The target is YbaB, a DNA-binding protein from Schaalia hyovaginalis, or possibly one domain of it. The binder is a nanobody.

Target sequence: MGDVEEAYARLEAVRARAERQLREAQDRKDQFAQVSRDAQSHSATVRSPRGEVEVTAQATGRILNLTFSSNALALGSEKLAALVTETIARAQHDAATQGITLMSSVLPGDSPFYRSLSVQIEDTFPAPPARPTRGCIIGGSQ

Starting nanobody: QVQLVETGGGLVQPGGSLRLSCTASGFTVGDDDMTWYRQAPGKQRELVAVIFSNSDSTNYTDSVRGRFTISRDNTKNMVYLQMNSLKPEDTAVYYCNVPLSNSWGQGTQVTVSS

Structure prediction before any mutation:
């Protein structure tokens, strides 16, 4: 009698464990999807050193906003174009690298996938050459 | 070896404030992004706040935006989480983390209860 009841109890324990593991796997999948959506919508705002140009970019590279100060228009077309191009590159780079950090709850920094994503982001949105950051303000609120 | 130690947790009434501290050793705060996570009983660990190494910029999960502030003090090698207007939903174990090295502290309990 007790042997049969113990056998059924063991079977129920196996089933309960399997159901728990399935729920936990689904929860991890849902969390990854939510964190991935948040990371992709993450944005960064970068300003040129004297505030002439301000760019907001998403982690995907999309440009959400571009504004000029009155001082920007005094630069002349060649200097302004160069400054805009560089400021865009910095905003895209910052948004994308910050987006990876937002993945950290679901993507360990030492995983092969994380390393592959980091390389792809640096290839797609390389940092522009280093420059003085005096007066630069970087925002990442969303 | 990287070590992270969280302090400052405790029991507080709704509407109260706490400041959590994360003391780092074995690396320099400011070289990497630093994050605060929390985990409530029976729930998954979630990102609360991040301060990015390539800027002074920060980001927050929506439920804490405007109430919590992450900051760092590179001279003391510490990261902070100022928690204001606390709600029962904020009850959790709070962890600081260096995402790129997957380094975690042991956590500090925050309980918000009337």
């Amino acid at each position: 009698m007790g042997d049969v009841e113990e056998a059924y109890a063991r079977l129920e324990a196996v089933r309960a464990r399997a159901e728990r593991q399935l729920r936990e796997a689904q929860d991890r999948k849902d969390q990854f999807a939510q964190v991935s959506r948040d990371a992709q919508s993450h944005s960064a705002t970068v300003r040129s050193p004297r505030g002439e140009v301000e760019v907001t970019a998403q982690a995907t590279g999309r440009i959400l906003n571009l504004t000029f100060s009155s001082n920007a228009l005094a630069l002349g077309s060649e200097k302004l174009a160069a400054l805009v191009t560089e400021t865009i590159a910095r905003a895209q780079h910052d948004a994308a690298t910050q987006g990876i950090t937002l993945m950290s709850s679901v993507l360990p920094g030492d995983s092969p996938f994380y390393r592959s994503l980091s390389v792809q982001i640096e290839d797609t949105f390389p940092a522009p050459p280093a420059r003085p950051t005096r007066g630069c303000i970087i925002g990442g609120s969303q | 070896q990287v070590q992270l130690v969280e302090t400052g947790g405790g029991l507080v009434q709704p509407g109260g404030s706490l400041r959590l501290s994360c003391t780092a050793s074995g690396f320099t705060v400011g070289d990497d992004d630093m994050t605060w996570y929390r985990q409530a009983p029976g729930k998954q660990r979630e990102l609360v706040a991040v301060i990015f190494s390539n800027s002074d910029s920060t980001n927050y999960t929506d439920s804490v935006r405007g109430r919590f502030t992450i900051s760092r003090d590179n001279t003391k090698n510490m990261v902070y989480l100022q928690m204001n207007s606390l709600k029962p939903e904020d009850t959790a174990v709070y962890y600081c983390n260096v995402p790129l090295s997957n380094s975690w502290g042991q956590g500090t309990q925050v309980t918000v209860s009337s």

The site centres on the target's helix around Asp94 to Ser104, with His42, Gln31 and Tyr114 alongside. Numbering runs sequentially along each chain rather than following an antibody scheme. Nothing here is measured: structures and binding effects alike are computed predictions. Each variant is built from and compared with the reference, the best design so far.

## Variant 1

Q: The binder's Phe52, in CDR2, rests against target His42, Gln98, Thr101 and Leu102, while its Asn97, in CDR3, has no steady partner. How would F52M with N97D change the interaction?

A: It is predicted to weaken it. No reliable pose emerges, so contacts cannot show whether the lost ring or the added charge is responsible.

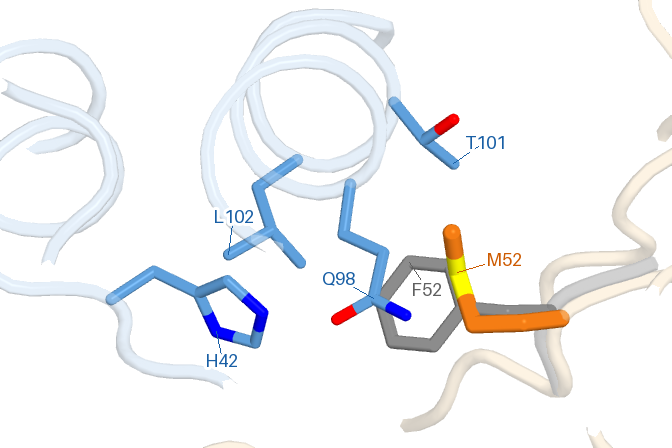
F52M laid onto the earlier pose near target His42, Gln98, Thr101 and Leu102, with the old side chain gray, the new one orange and target residues blue. Only one of the repeated predictions is pictured each time, with dashes for its possible hydrogen bonds; some don't hold up in repeat predictions, and the text doesn't count them.

## Variant 2

Q: Near Phe52, the binder's Asn54 hydrogen-bonds to target Asp94, Thr97 and Gln98. Does the F52P, N54D variant gain or lose affinity?

A: It loses predicted affinity, again without a trustworthy pose. Proline may distort CDR2, and aspartate could repel target Asp94.

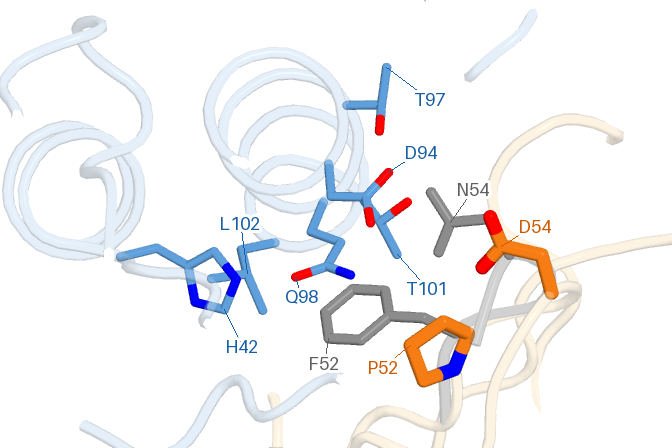
F52P and N54D laid onto the earlier pose near target His42, Asp94, Gln98 and Thr101.

## Variant 3

Q: The binder's Asn59, in CDR2, hydrogen-bonds to target His42, and its Leu100, in CDR3, touches target Tyr114. How would you describe the impact of N59Y with L100F?

A: Strongly positive, by prediction, and this variant becomes the reference. The pose shifts. Tyr59 hydrogen-bonds to target Asp38 and meets Leu102, while Phe100 nestles among target Ile100, Thr101, Met103, Ser104, Leu107, Gly109 and Tyr114. The rings probably bury more nonpolar surface, though their shares cannot be separated.

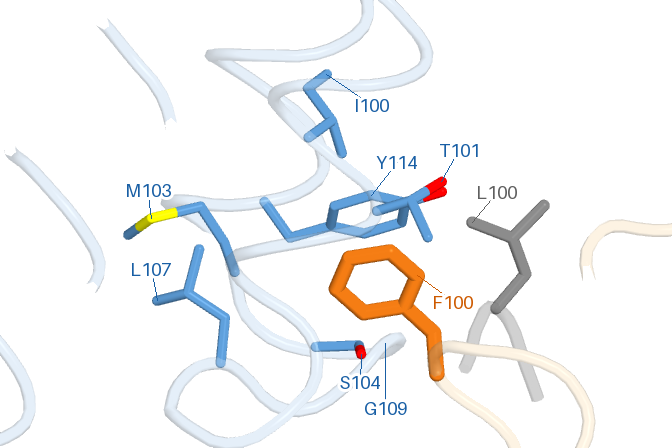
L100F among target Ile100, Met103, Leu107 and Tyr114.

## Variant 4

Q: The binder's Phe52 now covers target His42, Gln98 and Thr101, and its Ser57, also in CDR2, grazes Gln98. Is F52Y with S57Y worth it?

A: Probably not; binding is predicted to fall. Tyr52 keeps those partners and bonds to the backbone of target Gln98, and Tyr57 bonds to that of Thr45. The binder's Asp33 loses its packing against target Thr101, but the contacts do not clearly explain the decline.

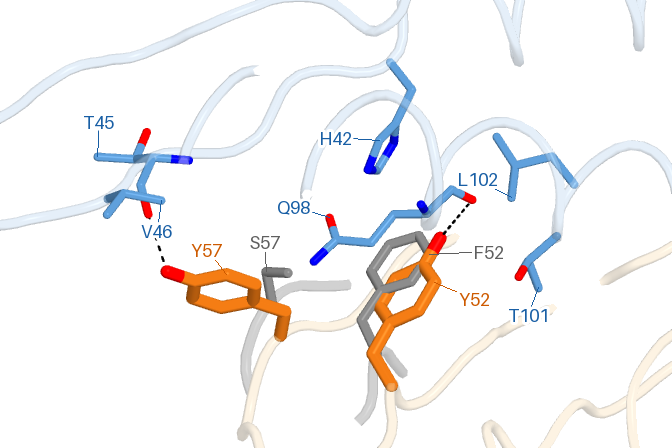
F52Y and S57Y near target His42, Thr45, Gln98 and Thr101.

## Variant 5

Q: The binder's Val50, in CDR2, touches target Thr101, and its Tyr59 engages Asp38 and Leu102. V50I with Y59N would impair recognition: true?

A: True; predicted recognition is greatly impaired. Ile50 still meets target Thr101, and Asn59 contacts His42 and Leu102, but the pose shifts and the binder's Asp33 loses Thr101. Extra bulk at 50, the missing ring at 59, or both may unsettle the fit.

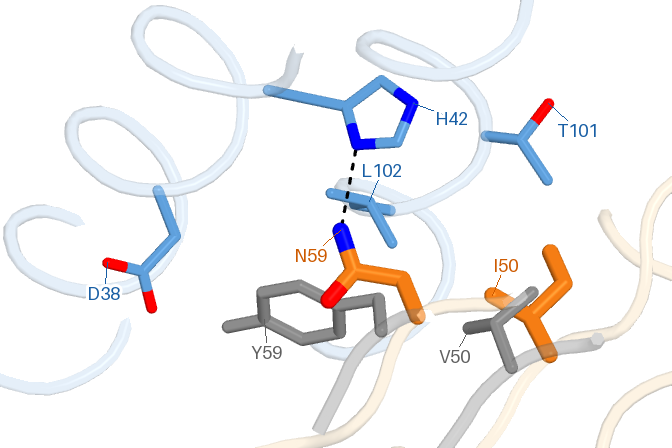
Y59N and V50I near target Asp38, His42, Thr101 and Leu102.

## Variant 6

Q: The binder's Phe52 lies over target His42, Gln98 and Thr101, and its Asn54 bonds to Asp94 and Gln98. How does F52S with N54Q stack up against the reference?

A: Far behind it in predicted binding. In a shifted pose, Ser52 bonds to target Gln98, Gln54 only brushes Arg90, and the binder's Asp33 leaves Thr101. The new polar contacts apparently cannot replace the original pair's fit.

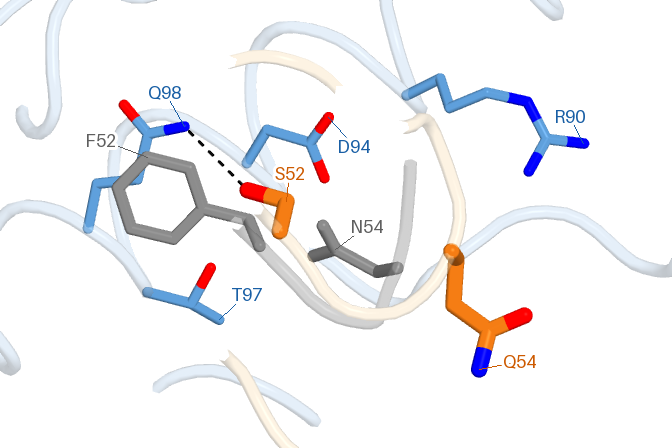
F52S and N54Q near target Arg90, Asp94 and Gln98, with the old binder laid onto the new pose.

## Variant 7

Q: The binder's Tyr59 engages target Asp38 and Leu102, and its Phe100 fills the patch around Met103, Leu107 and Tyr114. How would Y59N with F100S change the interaction?

A: It would weaken it, according to the prediction. Asn59 bonds to target His42, while Ser100 only skims Gly109, Asp110 and Tyr114. Both smaller side chains probably leave nonpolar surface uncovered.

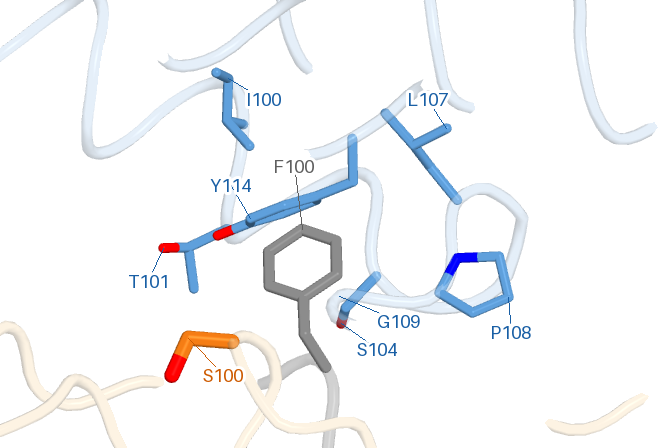
F100S near target Ile100, Leu107, Gly109 and Tyr114.

## Variant 8

Q: Neither the binder's Asp32, in CDR1, nor its Ser101, in CDR3, steadily touches the target. Does the D32H, S101T variant gain or lose affinity?

A: It gains predicted affinity and becomes the reference, keeping Tyr59 and Phe100. Neither new residue makes a steady contact, so the contacts leave the gain unexplained; an effect on loop shape or charge is possible. In this model, Tyr59 rests against target His42 and Leu102.

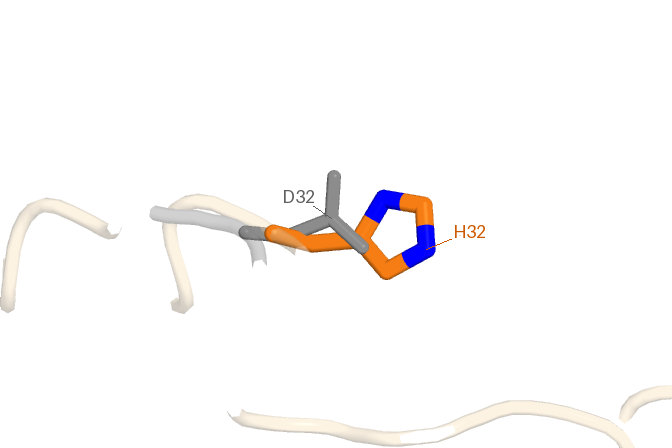
D32H, with no target residue close enough to be drawn.

## Variant 9

Q: The binder's Asp33, in CDR1, sits against target Thr101 and hydrogen-bonds to it, while its Ser57 grazes Gln98. What is the impact of D33H with S57N?

A: Negligible, most likely, in predicted binding, so the reference stays. Asn57 bonds to target His42, Gln98 and the Ser43 backbone. His33 touches target Thr101 without bonding, and the binder's Val50 and Phe52 lose that residue. Gains and losses may cancel.

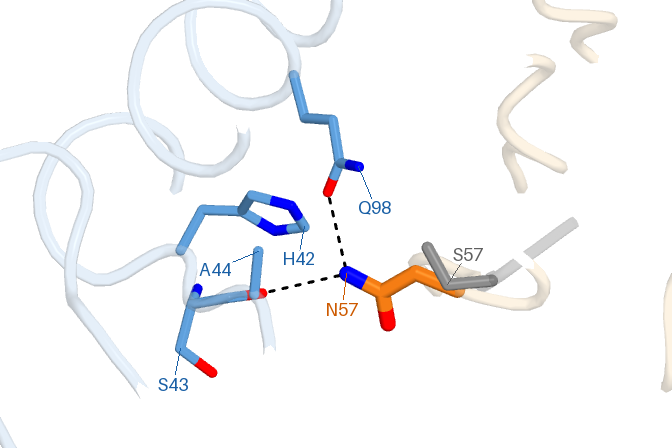
S57N near target His42, Ser43 and Gln98.

## Variant 10

Q: The binder's Phe52 still covers target His42, Gln98 and Thr101, with its Asn54 bonded to Asp94 and Gln98. Is F52T with N54L worth it?

A: Probably not; binding is predicted to fall sharply. The pose shifts, taking Thr52 to target Asp94 and Gln98, and Leu54 to Arg90, His93 and Ala127. The binder's Asp33 again loses target Thr101, suggesting that the original pair helps position the nanobody on the helix.

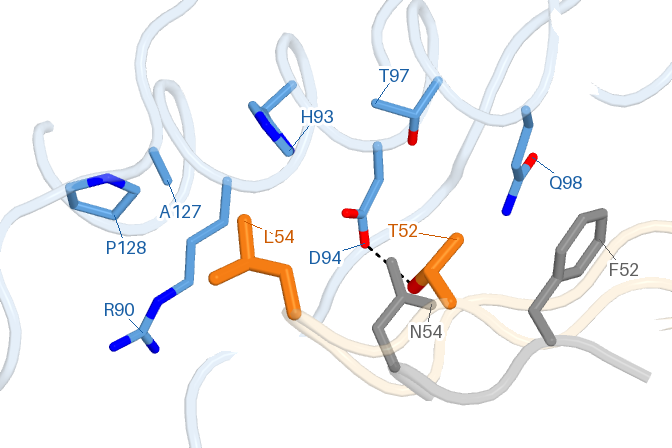
F52T and N54L near target Arg90, His93, Asp94, Gln98 and Ala127.

## Variant 11

Q: The binder's Tyr59 leans on target His42 and Leu102, and its Phe100 spans the patch from Ile100 to Tyr114. Y59Q with F100L would impair recognition: true?

A: True, and the predicted loss is large. Gln59 keeps the same partners, but Leu100 reaches only target Ser104 and Tyr114, and the binder's framework Tyr37 loses Ser104. Being nonpolar may not suffice at 100, although the change at 59 could also contribute.

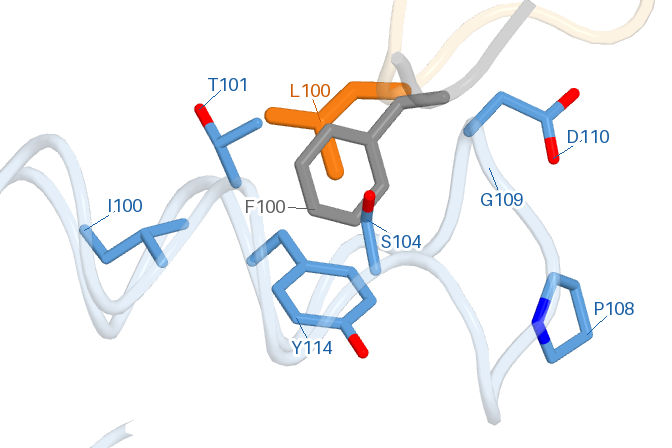
F100L near target Ile100, Ser104 and Tyr114.

## Variant 12

Q: With the binder's Tyr59 on target His42 and Leu102, and its Phe100 in the Tyr114 patch, how does Y59R with F100D stack up?

A: Far behind the reference in predicted binding. Arg59 bonds to target His42 and touches Leu102, but Asp100 retains only Tyr114. A carboxylate probably suits this largely nonpolar patch poorly, especially with target Asp110 nearby.

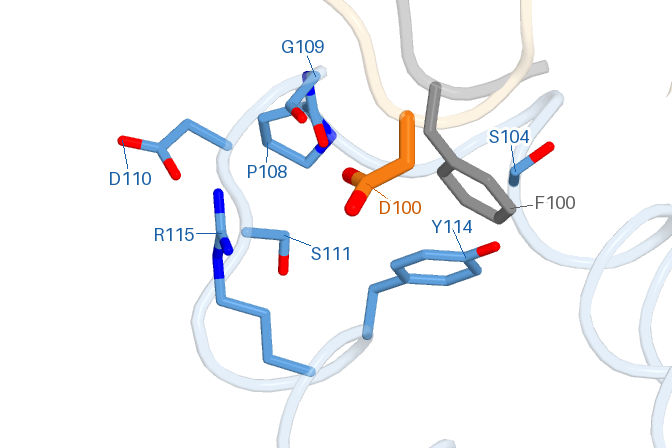
F100D near target Ser104, Asp110 and Tyr114.

## Variant 13

Q: The binder's Phe52 and Phe100 both touch target Thr101, the former also reaching His42 and Gln98, the latter Leu107 and Tyr114. How would F52R with F100A change the interaction?

A: It is expected to weaken it greatly. The model settles on no dependable pose, plausibly because two anchoring rings go at once.

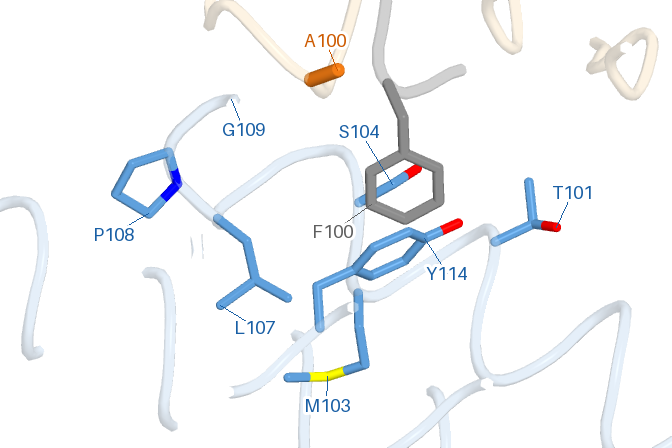
F100A near target Thr101, Met103, Leu107 and Tyr114.

## Variant 14

Q: The binder's Tyr59 contacts target His42 and Leu102, and its Pro99, in CDR3, touches Thr101. Does the Y59D, P99T variant gain or lose affinity?

A: It loses a great deal of predicted affinity, and its pose is uncertain. Aspartate might repel target Asp38, and removing proline might loosen CDR3.

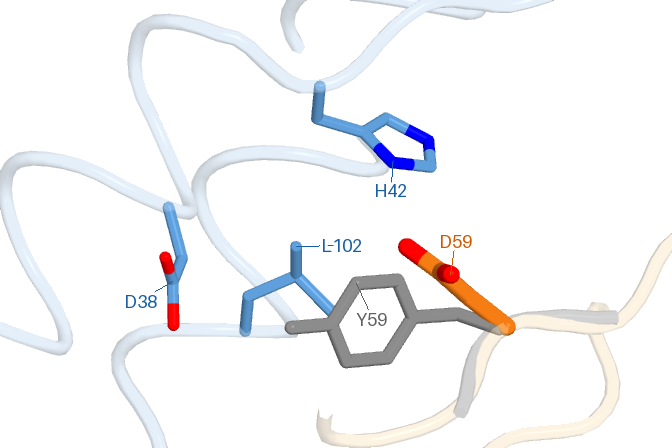
Y59D laid onto the earlier pose near target Asp38, His42 and Leu102.

## Variant 15

Q: The binder's Asp33 and Pro99 both meet target Thr101, Asp33 with a hydrogen bond. How would you describe the impact of D33H with P99Y?

A: Strongly negative, the model suggests. His33 keeps the bond, but Tyr99 finds no steady partner, the pose shifts, and the binder's Tyr37 loses target Ser104. Since D33H appears in the roughly neutral variant 9, P99Y is the likelier cause, though it is not tested alone.

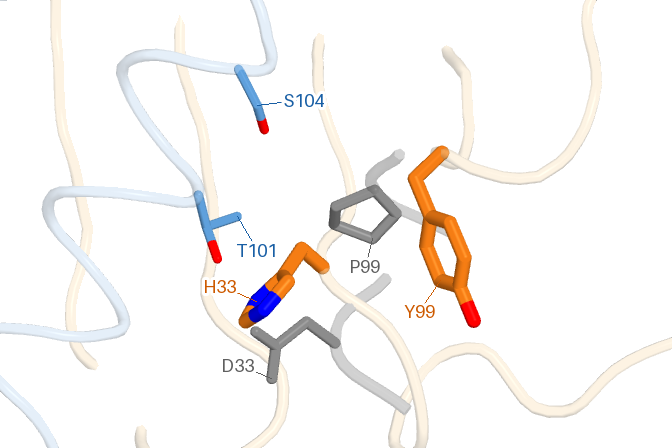
D33H and P99Y near target Thr101 and Ser104.

## Variant 16

Q: The binder's Tyr59 adjoins target His42 and Leu102, and its Phe100 occupies the patch around Met103 and Tyr114. Is Y59E with F100H worth it?

A: Probably not; binding is predicted to drop. His100 keeps much of the patch and bonds to the backbone of target Ile100, Leu107 and Gly109, but misses Thr101 and Met103. Glu59 loses target Leu102. These more polar replacements may cover nonpolar surface less well.

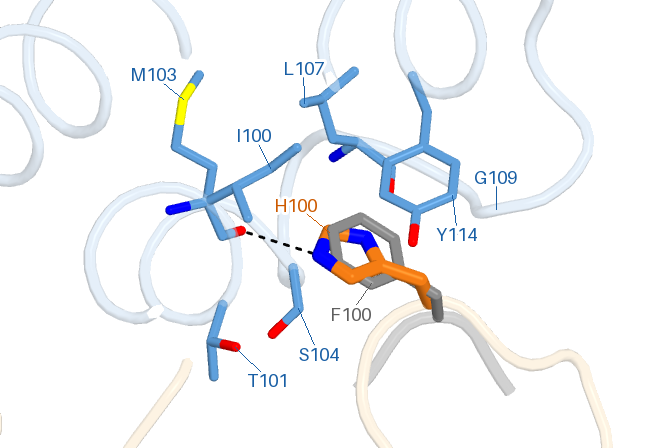
F100H among target Ile100, Leu107, Gly109 and Tyr114.

## Variant 17

Q: The binder's Asp33 bonds to target Thr101, and its Phe100 lies in the Tyr114 patch. D33Y with F100M would impair recognition: true?

A: True, by prediction. The pose shifts: Tyr33 touches target Thr101 and bonds to Ser104, which the binder's Tyr37 loses, while Met100 has no steady contact. Bulk at 33 may displace the nanobody, or flexible methionine may anchor it poorly.

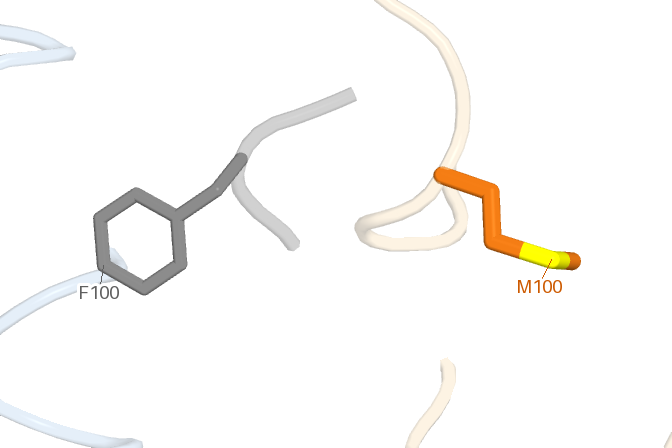
F100M with the old binder laid onto the new pose and no target residue close enough to be drawn.

## What this target favors

The best design is variant 8, carrying D32H, N59Y, L100F and S101T. It is predicted to bind far better than the start, with moderate confidence in its interface.

Final nanobody: QVQLVETGGGLVQPGGSLRLSCTASGFTVGDHDMTWYRQAPGKQRELVAVIFSNSDSTYYTDSVRGRFTISRDNTKNMVYLQMNSLKPEDTAVYYCNVPFTNSWGQGTQVTVSS

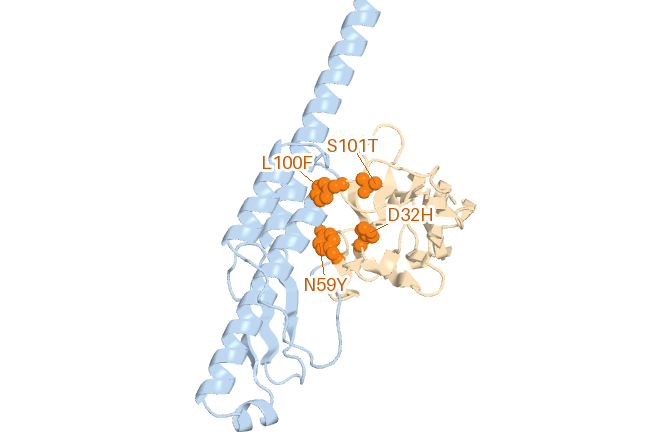
The final complex, with the target pale blue, the binder pale orange and side chains that differ from the start as orange spheres.

The predictions favor three aromatic side chains on the binder: Phe100 in the target's patch around Ile100, Met103, Leu107 and Tyr114; Phe52 over His42, Gln98 and Thr101; and Tyr59 against His42 and Leu102. They also favor a short polar Asn54 bonding to target Asp94 and Gln98, and compact Val50 and Pro99 beside target Thr101, to which the binder's Asp33 bonds. In the framework, Tyr37 holds target Ser104, Leu47 meets Leu102, and Gln44 and Arg45 reach Gln31. The binder's His32 and Thr101 are favored as a pair despite lacking steady contacts.

Every variant that gives up one of the three rings or Pro99 fares worse, although mutations always come in pairs, so individual blame remains an inference. The predictions argue against small or charged residues at those positions, and against trading close packing for extra hydrogen bonds.